# Stepwise changes to an antibody Fv against a SirA family protein

The surface covered by this antibody Fv lay mostly on loops of a SirA family protein from Clostridia, with contributions from neighboring strands and helices. It mixed acidic and other polar side chains with exposed hydrophobic ones. All structures and outcomes below were model predictions, and experiments might show different effects on binding.

Target sequence: MHEIDCLGDMCPIPIMKLKQCREIKEHGGQIKLVTDHSCVVESIGSYCRKMHLKMETVEPMNGIWELYITV

Starting design: VH: QVQLQQSAAELARPGASVKMSCKASGYTFTSYYIHWVKQRPGQGLEWIGYILPRYGKIEYNQNFKDKTTLTADKSSSTAYMQLNSLTSEDSAVYYCARGDKRRGLDYWGQGTLVTVSA VL: DIVLTQSPASLAVSLGQRATISCRASESLLESGANKLNWFQQTPGQPPKLLIYGASKLHSGVPARFSGSGSGTDFSLNIHPMEEDDTAMYFCQQGFFRRYTFGGGTKLEIK

In silico complex, binder last:
Amino acid sequence: MHEIDCLGDMCPIPIMKLKQCREIKEHGGQIKLVTDHSCVVESIGSYCRKMHLKMETVEPMNGIWELYITV
Amino acid sequence: QVQLQQSAAELARPGASVKMSCKASGYTFTSYYIHWVKQRPGQGLEWIGYILPRYGKIEYNQNFKDKTTLTADKSSSTAYMQLNSLTSEDSAVYYCARGDKRRGLDYWGQGTLVTVSA
Amino acid sequence: DIVLTQSPASLAVSLGQRATISCRASESLLESGANKLNWFQQTPGQPPKLLIYGASKLHSGVPARFSGSGSGTDFSLNIHPMEEDDTAMYFCQQGFFRRYTFGGGTKLEIK
């Protein structure tokens, strides 16, 4: 599983990091993205719906989200 | 119940280093930030930095970046702060406090007094 | 860093009266609809205690005579009615994004 640390990153940095990862470019794998901004959850969610990618979201602590994406 | 138990007072000479601890209990250690705050006698509060134990993420106040090192041990639910190159300006009480992004610094340790004297 | 300016530096209030403490931020503390401004009480020899978070939300176990208000850059802490146990230092604190700063403090005493 590829982990992407987006703690402290504002939109659009997290979506840019996601689009640059090998799993997206090669159409396969699992990604964990960590963010502390709710706008990122919306942005990544919209992208995943558009690209037909499965995404699960958990909030393991207040104001921190882990996004699990299957490509 | 939430508790942050800090280590005992330190007496140190100029130029030395000290390392203090903050033991957390009564909550899930990895679900909160641990912040460190300095208070010199009769003075206000200065934010030093935080560590987020879940990811090992650390942020420092620029003024403390070269003075301090923050670490955490998840297995013992303990955060640590090391102060380097001590001067009399470092004589203060140092607090640890837990927090999250929404509710701020809701529980504090009792403080560790550091006294730097020749 | 965001500077927090508290006023007054010292305040004396009679029992049962209203105490009001101001905090002004050098930049807006509004992040995604939430004001990242907190208030703390500190009695001598004790650590600070959280009173108010998010500018106006009362922390668990804090008496209802404490209240906070304001938005953006201008904030207030109110204590009404003033009680003997409220003699303390009061600090505002901001946690906007990744930077944390405290106001200079206000000493509150019984008149």

Residues are numbered sequentially along each chain, not by an antibody convention. At the start, heavy-chain CDR-H1 and CDR-H2 covered a hydrophobic patch formed by target Leu7, Val34, Met61 and Ile64. Heavy-chain CDR-H3 met the target loop around Asn62, while light-chain CDR-L3 reached target Gly8, Met10 and His37. Each step was made on the current lead, the best design up to that point, and was judged against it.

Step 1. Heavy-chain D100N + light-chain R98Y + light-chain R99P ranked lower than the starting design and was dropped. Heavy-chain Asn100 still touched target Asn62 but lacked the aspartate's hydrogen bond. Light-chain Tyr98 lost the arginine's contact with target Gly8, and position 99 had no lasting contact in either form. Some packing on target Met61 and His37 also disappeared. This step alone could not assign the loss to any one change.

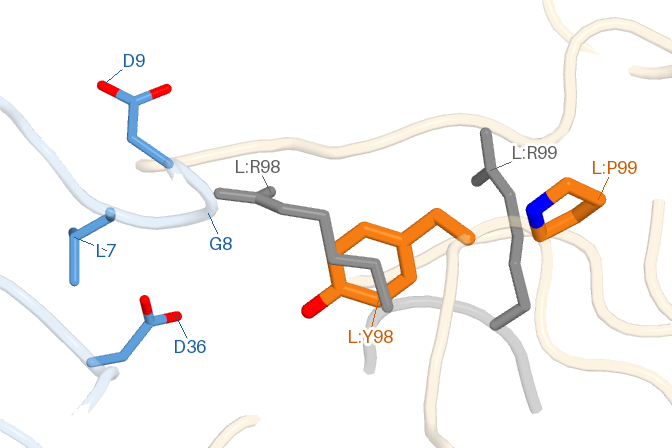
Light-chain R98Y + R99P is shown with old side chains in gray, new ones in orange, and target Leu7, Gly8, Asp9 and Asp36 in blue. Each close-up shows one of several predicted models, with close polar atoms joined by dashes; the text goes by what most predictions agree on, which may be fewer bonds.

Step 2. With heavy-chain D100N alone, predicted binding was weaker, so the starting design remained the current lead. This CDR-H3 residue again rested against target Asn62 without hydrogen bonding to it. Asparagine has nearly the shape of aspartate but no charge, which suggested that the carboxylate itself mattered.

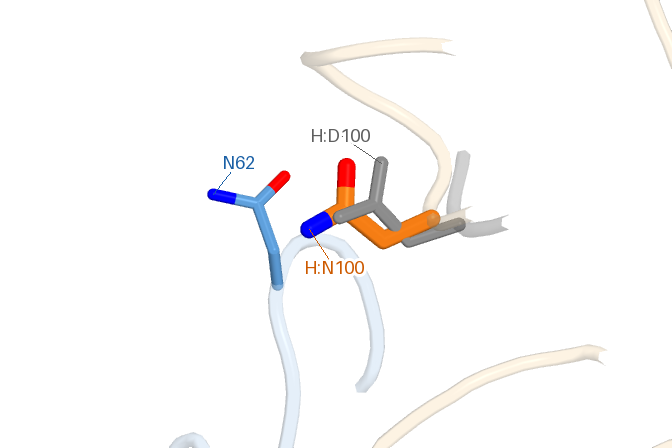
Heavy-chain D100N is shown beside target Asn62.

Step 3. Light-chain E31D was predicted to be advantageous and gave a new lead. In CDR-L1, glutamate had only grazed target His37, whereas aspartate formed a hydrogen bond with it. Heavy-chain Arg102 also gained contact with target Gly63. Removing a methylene group preserved the charge and probably placed it better for the histidine.

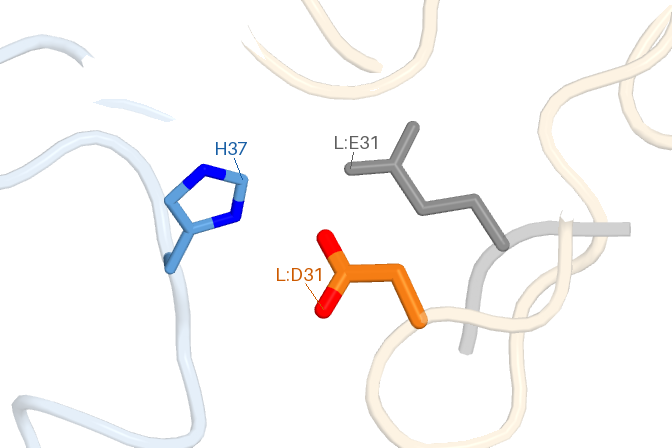
Light-chain E31D is shown with target His37.

Step 4. Heavy-chain Y33F + R54Y + K101G ranked higher, and all three changes were carried forward. In CDR-H1, Phe33 kept the tyrosine's contact with target Ile64 but left Met61. In CDR-H2, Tyr54 lay against target Met61, replacing an arginine that had touched Pro60 and paired with Glu66. In CDR-H3, Gly101 gave up the lysine's packing and its salt bridge to target Asp36, but formed a backbone-to-backbone hydrogen bond with target Asn62. Heavy-chain Tyr55 also switched its packing from target Ile64 to Met61. Aromatic cover for the methionine and a close backbone approach may have outweighed the lost salt bridges, although no single change could be credited.

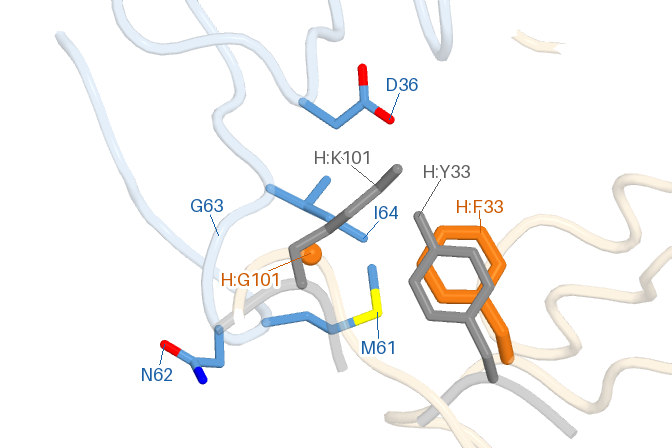
Heavy-chain K101G + Y33F is shown among target Asp36, Met61, Asn62, Gly63 and Ile64.

Step 5. Light-chain D31Y + K36L + R98N was predicted to be severely damaging and was discarded. In the current lead, light-chain Asp31 hydrogen bonded to the target backbone at Ser38 and Cys39, Lys36 to that at Asp36, and Arg98 to that at Leu7. All these bonds were lost, as was the arginine's salt bridge with target Asp9. Light-chain Tyr31 instead touched target Met10, His37 and Cys39 and bonded to the Cys11 backbone, while heavy-chain Arg103 engaged target Asp36 and His37. The new contacts apparently could not replace the old polar network.

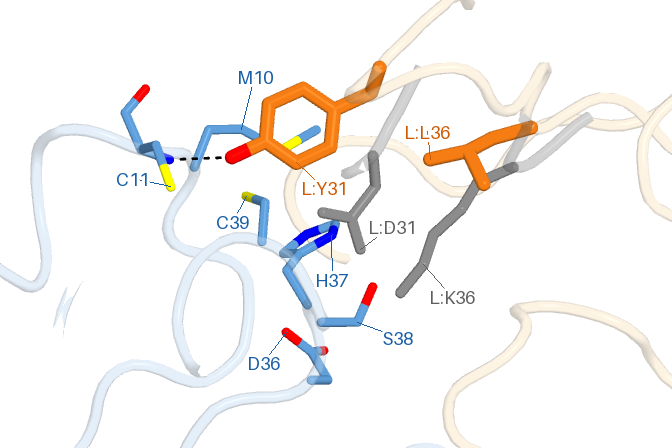
Light-chain D31Y + K36L is shown with target Met10, Cys11 and Asp36 through Cys39.

Step 6. Heavy-chain D100Q made predicted binding much weaker, and aspartate was retained. Glutamine touched target Asn62 but lost the hydrogen bond. Several other contacts lapsed, including the packing of heavy-chain Arg102 on that same asparagine, so the longer, neutral side chain may have unsettled its neighbors.

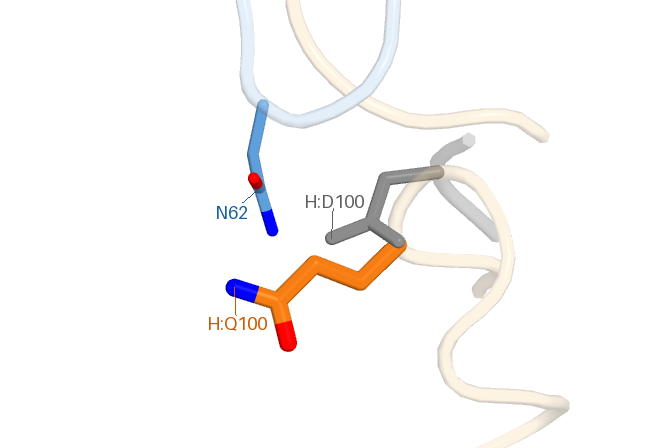
Heavy-chain D100Q is shown next to target Asn62.

Step 7. Heavy-chain R102N ranked lower and was not kept. From CDR-H3, arginine had formed a salt bridge with target Glu59, hydrogen bonded to Asn62 and lain along Asn62 and Gly63. Asparagine preserved only the packing on Asn62, presumably because it lacked both the reach and the positive charge.

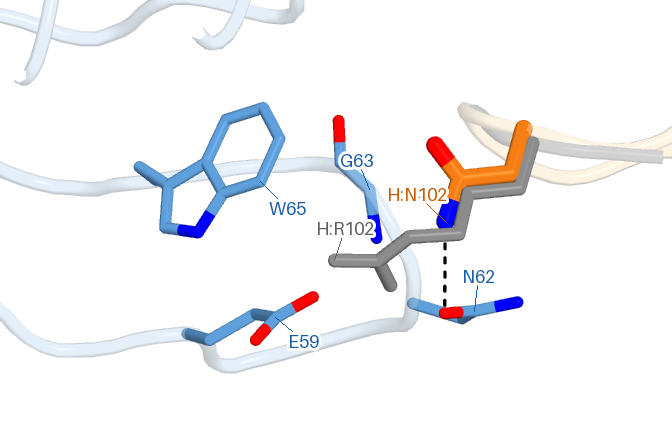
Heavy-chain R102N is shown with target Glu59, Asn62, Gly63 and Trp65.

Step 8. Heavy-chain L52I was predicted to be damaging, so leucine stayed. Both isomers met target Met61 from CDR-H2, and the variant even gained packing through heavy-chain Phe33 and Tyr55. The contacts did not explain the result.

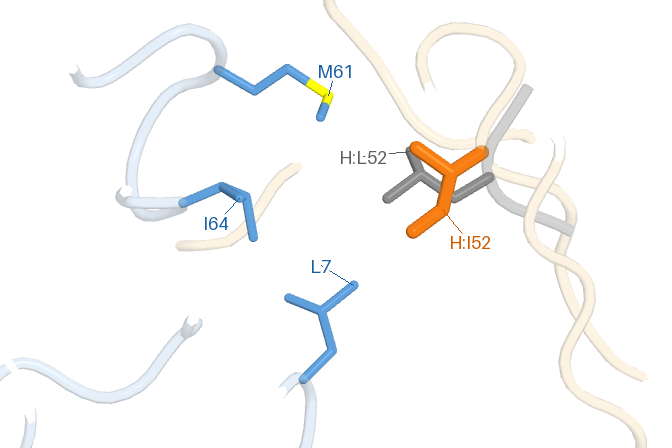
Heavy-chain L52I is shown near target Leu7, Met61 and Ile64.

Step 9. Heavy-chain D100H ranked far lower and was set aside. Histidine both touched and hydrogen bonded to target Asn62, as aspartate had, so that bond alone could not account for the preference. Asparagine, glutamine and histidine all removed the negative charge, and the larger two also cost heavy-chain Arg102 its packing on target Asn62. The position therefore seemed to favor a side chain both short and acidic.

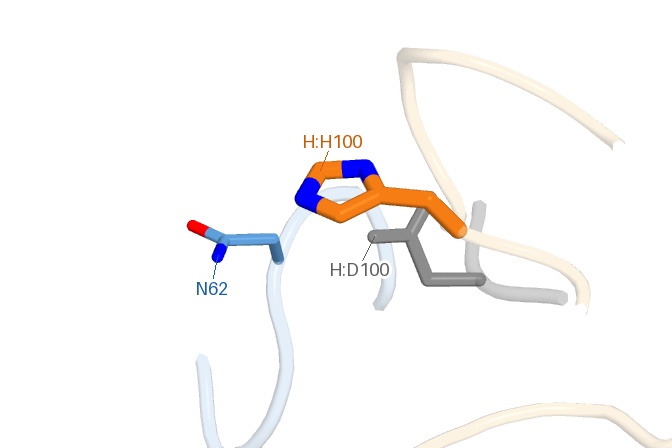
Heavy-chain D100H is shown alongside target Asn62.

Step 10. After heavy-chain F33Y + heavy-chain G101P + light-chain S32I, predicted binding was much weaker, and the current lead stood. Heavy-chain Tyr33 added a hydrogen bond to target Asp36. Heavy-chain Pro101 gained packing but lost the backbone bond to target Asn62, perhaps because proline restricts the backbone and has no amide hydrogen. In CDR-L1, light-chain Ile32 touched target Cys39 but lost the serine's hydrogen bonds to that residue's backbone and to Glu42. The individual effects could not be separated.

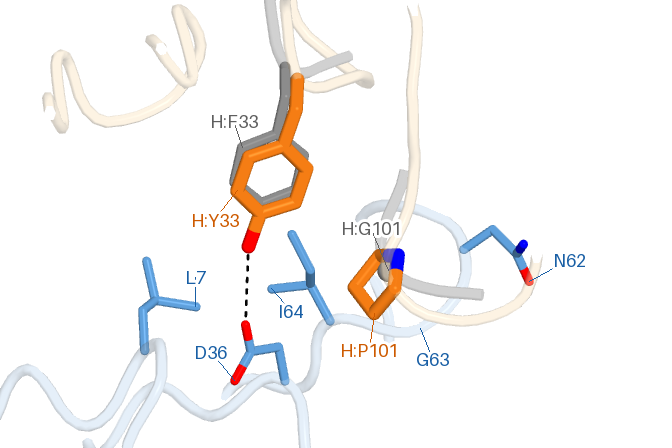
Heavy-chain G101P + F33Y is shown with target Leu7, Asp36, Asn62, Gly63 and Ile64.

Step 11. Heavy-chain Y54E was predicted to be highly damaging and was rejected. Tyrosine had covered target Met61, whereas glutamate found no stable partner. A carboxylate is a poor match for methionine, and the nearby target Glu66 may also have repelled it.

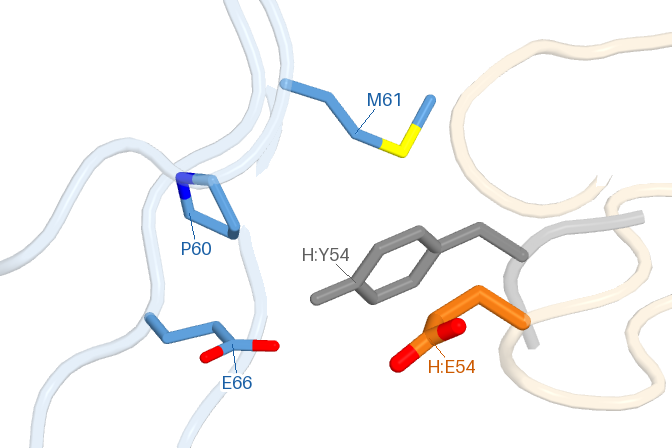
Heavy-chain Y54E is shown with target Pro60, Met61 and Glu66.

Step 12. Light-chain S32D was predicted to be tolerated, ranking about level with the current lead, which it did not replace. Aspartate lost the serine's hydrogen bond to target Glu42 but bonded to Ser38 and packed more broadly. Meanwhile light-chain Asp31, Phe96 and Arg98 each lost some contact, so gains and losses plausibly canceled.

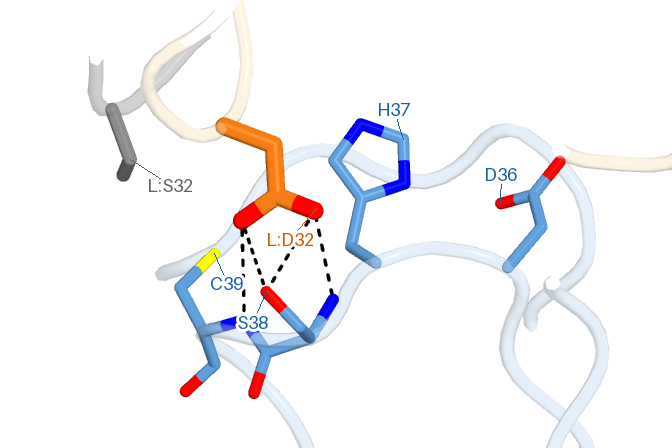
Light-chain S32D is shown with target Asp36 through Cys39, with the old binder superimposed on the new pose.

Step 13. Heavy-chain Y54V weakened predicted binding, and tyrosine was kept. Valine still reached target Met61, and the penalty was smaller than with glutamate. Hydrophobic character thus appeared helpful here, with a broad aromatic ring suiting the methionine better than a small branched group.

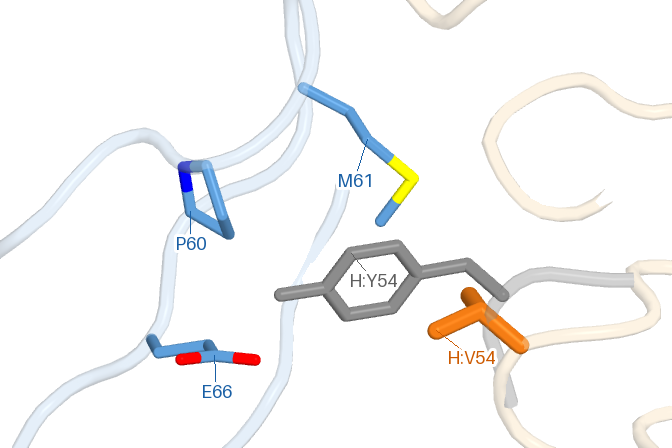
Heavy-chain Y54V is shown near target Pro60, Met61 and Glu66.

Step 14. Heavy-chain K57N ranked far lower and went no further. In CDR-H2, lysine had lain against target Asp5 and Leu7 while forming a salt bridge with the aspartate. Asparagine kept the Leu7 contact but offered Asp5 only a hydrogen bond. The size of the loss suggested that a long, positively charged side chain was important.

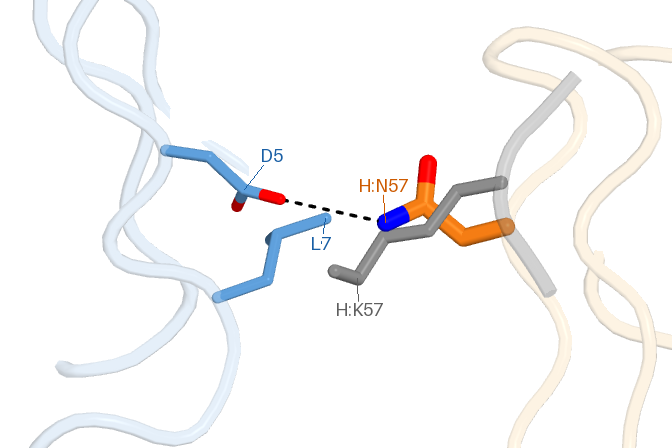
Heavy-chain K57N is shown with target Asp5 and Leu7.

Step 15. Heavy-chain L52R + heavy-chain G101R + light-chain F96G gave much weaker predicted binding and was discarded. Heavy-chain Arg52 and Arg101 formed salt bridges with target Asp5 and Asp36, respectively. However, the binder shifted, position 101 lost its backbone bond to target Asn62, and heavy-chain Arg102 lost its bonds to target Glu59 and Asn62. Light-chain Gly96 retained none of the phenylalanine's contacts with target Met10 and His37. Whichever change was responsible, the new charge pairs did not appear to compensate.

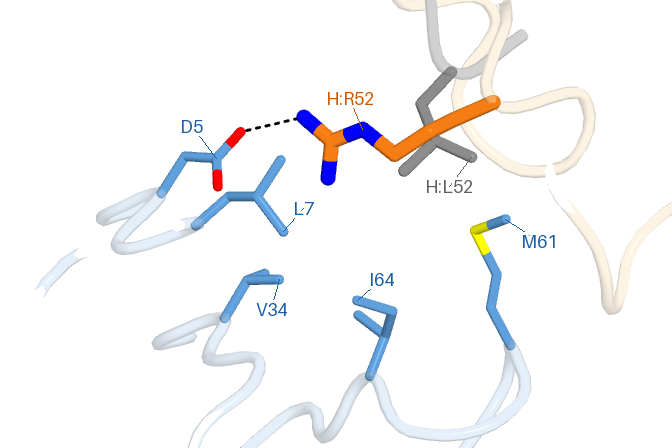
Heavy-chain L52R is shown among target Asp5, Leu7, Val34, Met61 and Ile64.

Step 16. Heavy-chain T30H left predicted binding essentially unchanged and was not adopted. Threonine and histidine both merely brushed target Met61, consistent with a CDR-H1 position at the rim of the interface.

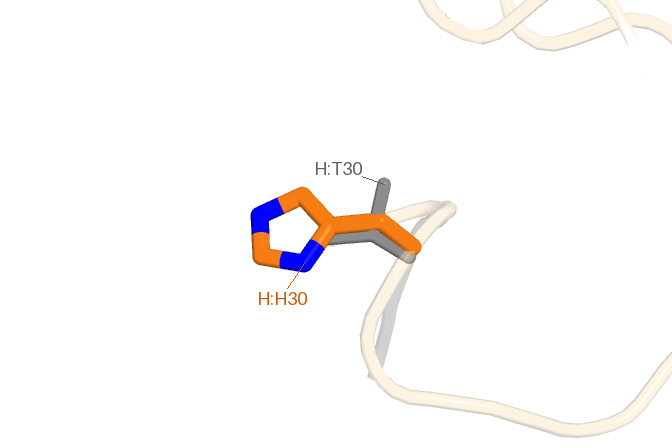
Heavy-chain T30H is shown with no target residue close enough to be drawn.

Step 17. Light-chain F97G strengthened predicted binding and gave a new lead. In CDR-L3, phenylalanine had rested on target Met10, whereas glycine only skimmed Gly8 and Met10. The contacts did not explain the gain, though a smaller, more flexible residue may have let the loop settle more comfortably.

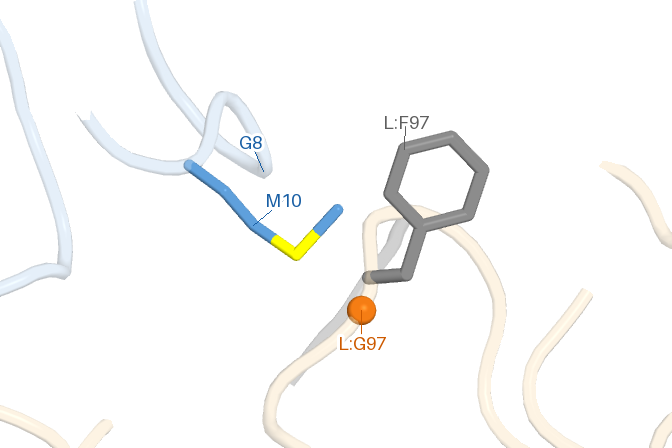
Light-chain F97G is shown with target Gly8 and Met10.

The best design overall came from step 17 and combined heavy-chain Y33F + R54Y + K101G with light-chain E31D + F97G. It ranked far higher than the start, and its interface was predicted with confidence.

Final design: VH: QVQLQQSAAELARPGASVKMSCKASGYTFTSYFIHWVKQRPGQGLEWIGYILPYYGKIEYNQNFKDKTTLTADKSSSTAYMQLNSLTSEDSAVYYCARGDGRRGLDYWGQGTLVTVSA VL: DIVLTQSPASLAVSLGQRATISCRASESLLDSGANKLNWFQQTPGQPPKLLIYGASKLHSGVPARFSGSGSGTDFSLNIHPMEEDDTAMYFCQQGFGRRYTFGGGTKLEIK

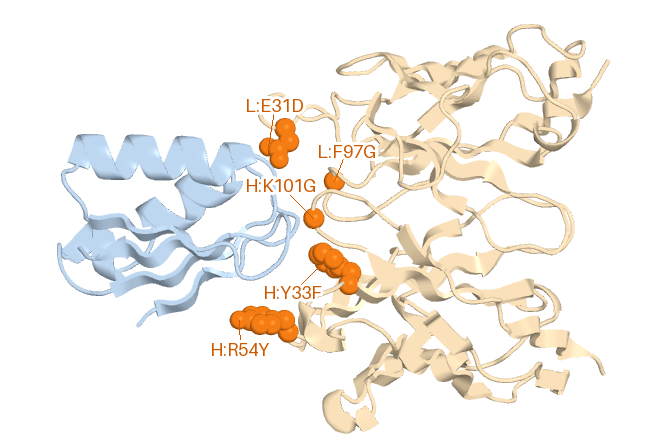
The whole final complex is shown with the target in pale blue, the binder in pale orange, and side chains that differ from the start as orange spheres.

On the target's hydrophobic patch, the predictions favored aromatic and aliphatic cover: heavy-chain Leu52, Tyr54 and Tyr55 around target Met61, and heavy-chain Phe33 on Ile64. They favored long, positive side chains at heavy-chain positions 57 and 102, opposite target Asp5 and Glu59. Target Asn62 was best served by a short acid at heavy-chain position 100, accompanied by a backbone bond from Gly101, although the glycine was never tested alone.

On the light chain, the predictions favored small polar residues at positions 31 and 32, facing target His37 through Cys39, and glycine over phenylalanine at 97. Light-chain Phe96 on target Met10 and His37, and Arg98 opposite target Asp9, completed the interface, though both were replaced only in combinations. The changes to avoid were those that removed the charges at heavy-chain positions 57, 100 and 102, put isoleucine at 52 or an acidic or small residue at 54, or traded established hydrogen bonds to the target backbone for added bulk or new salt bridges.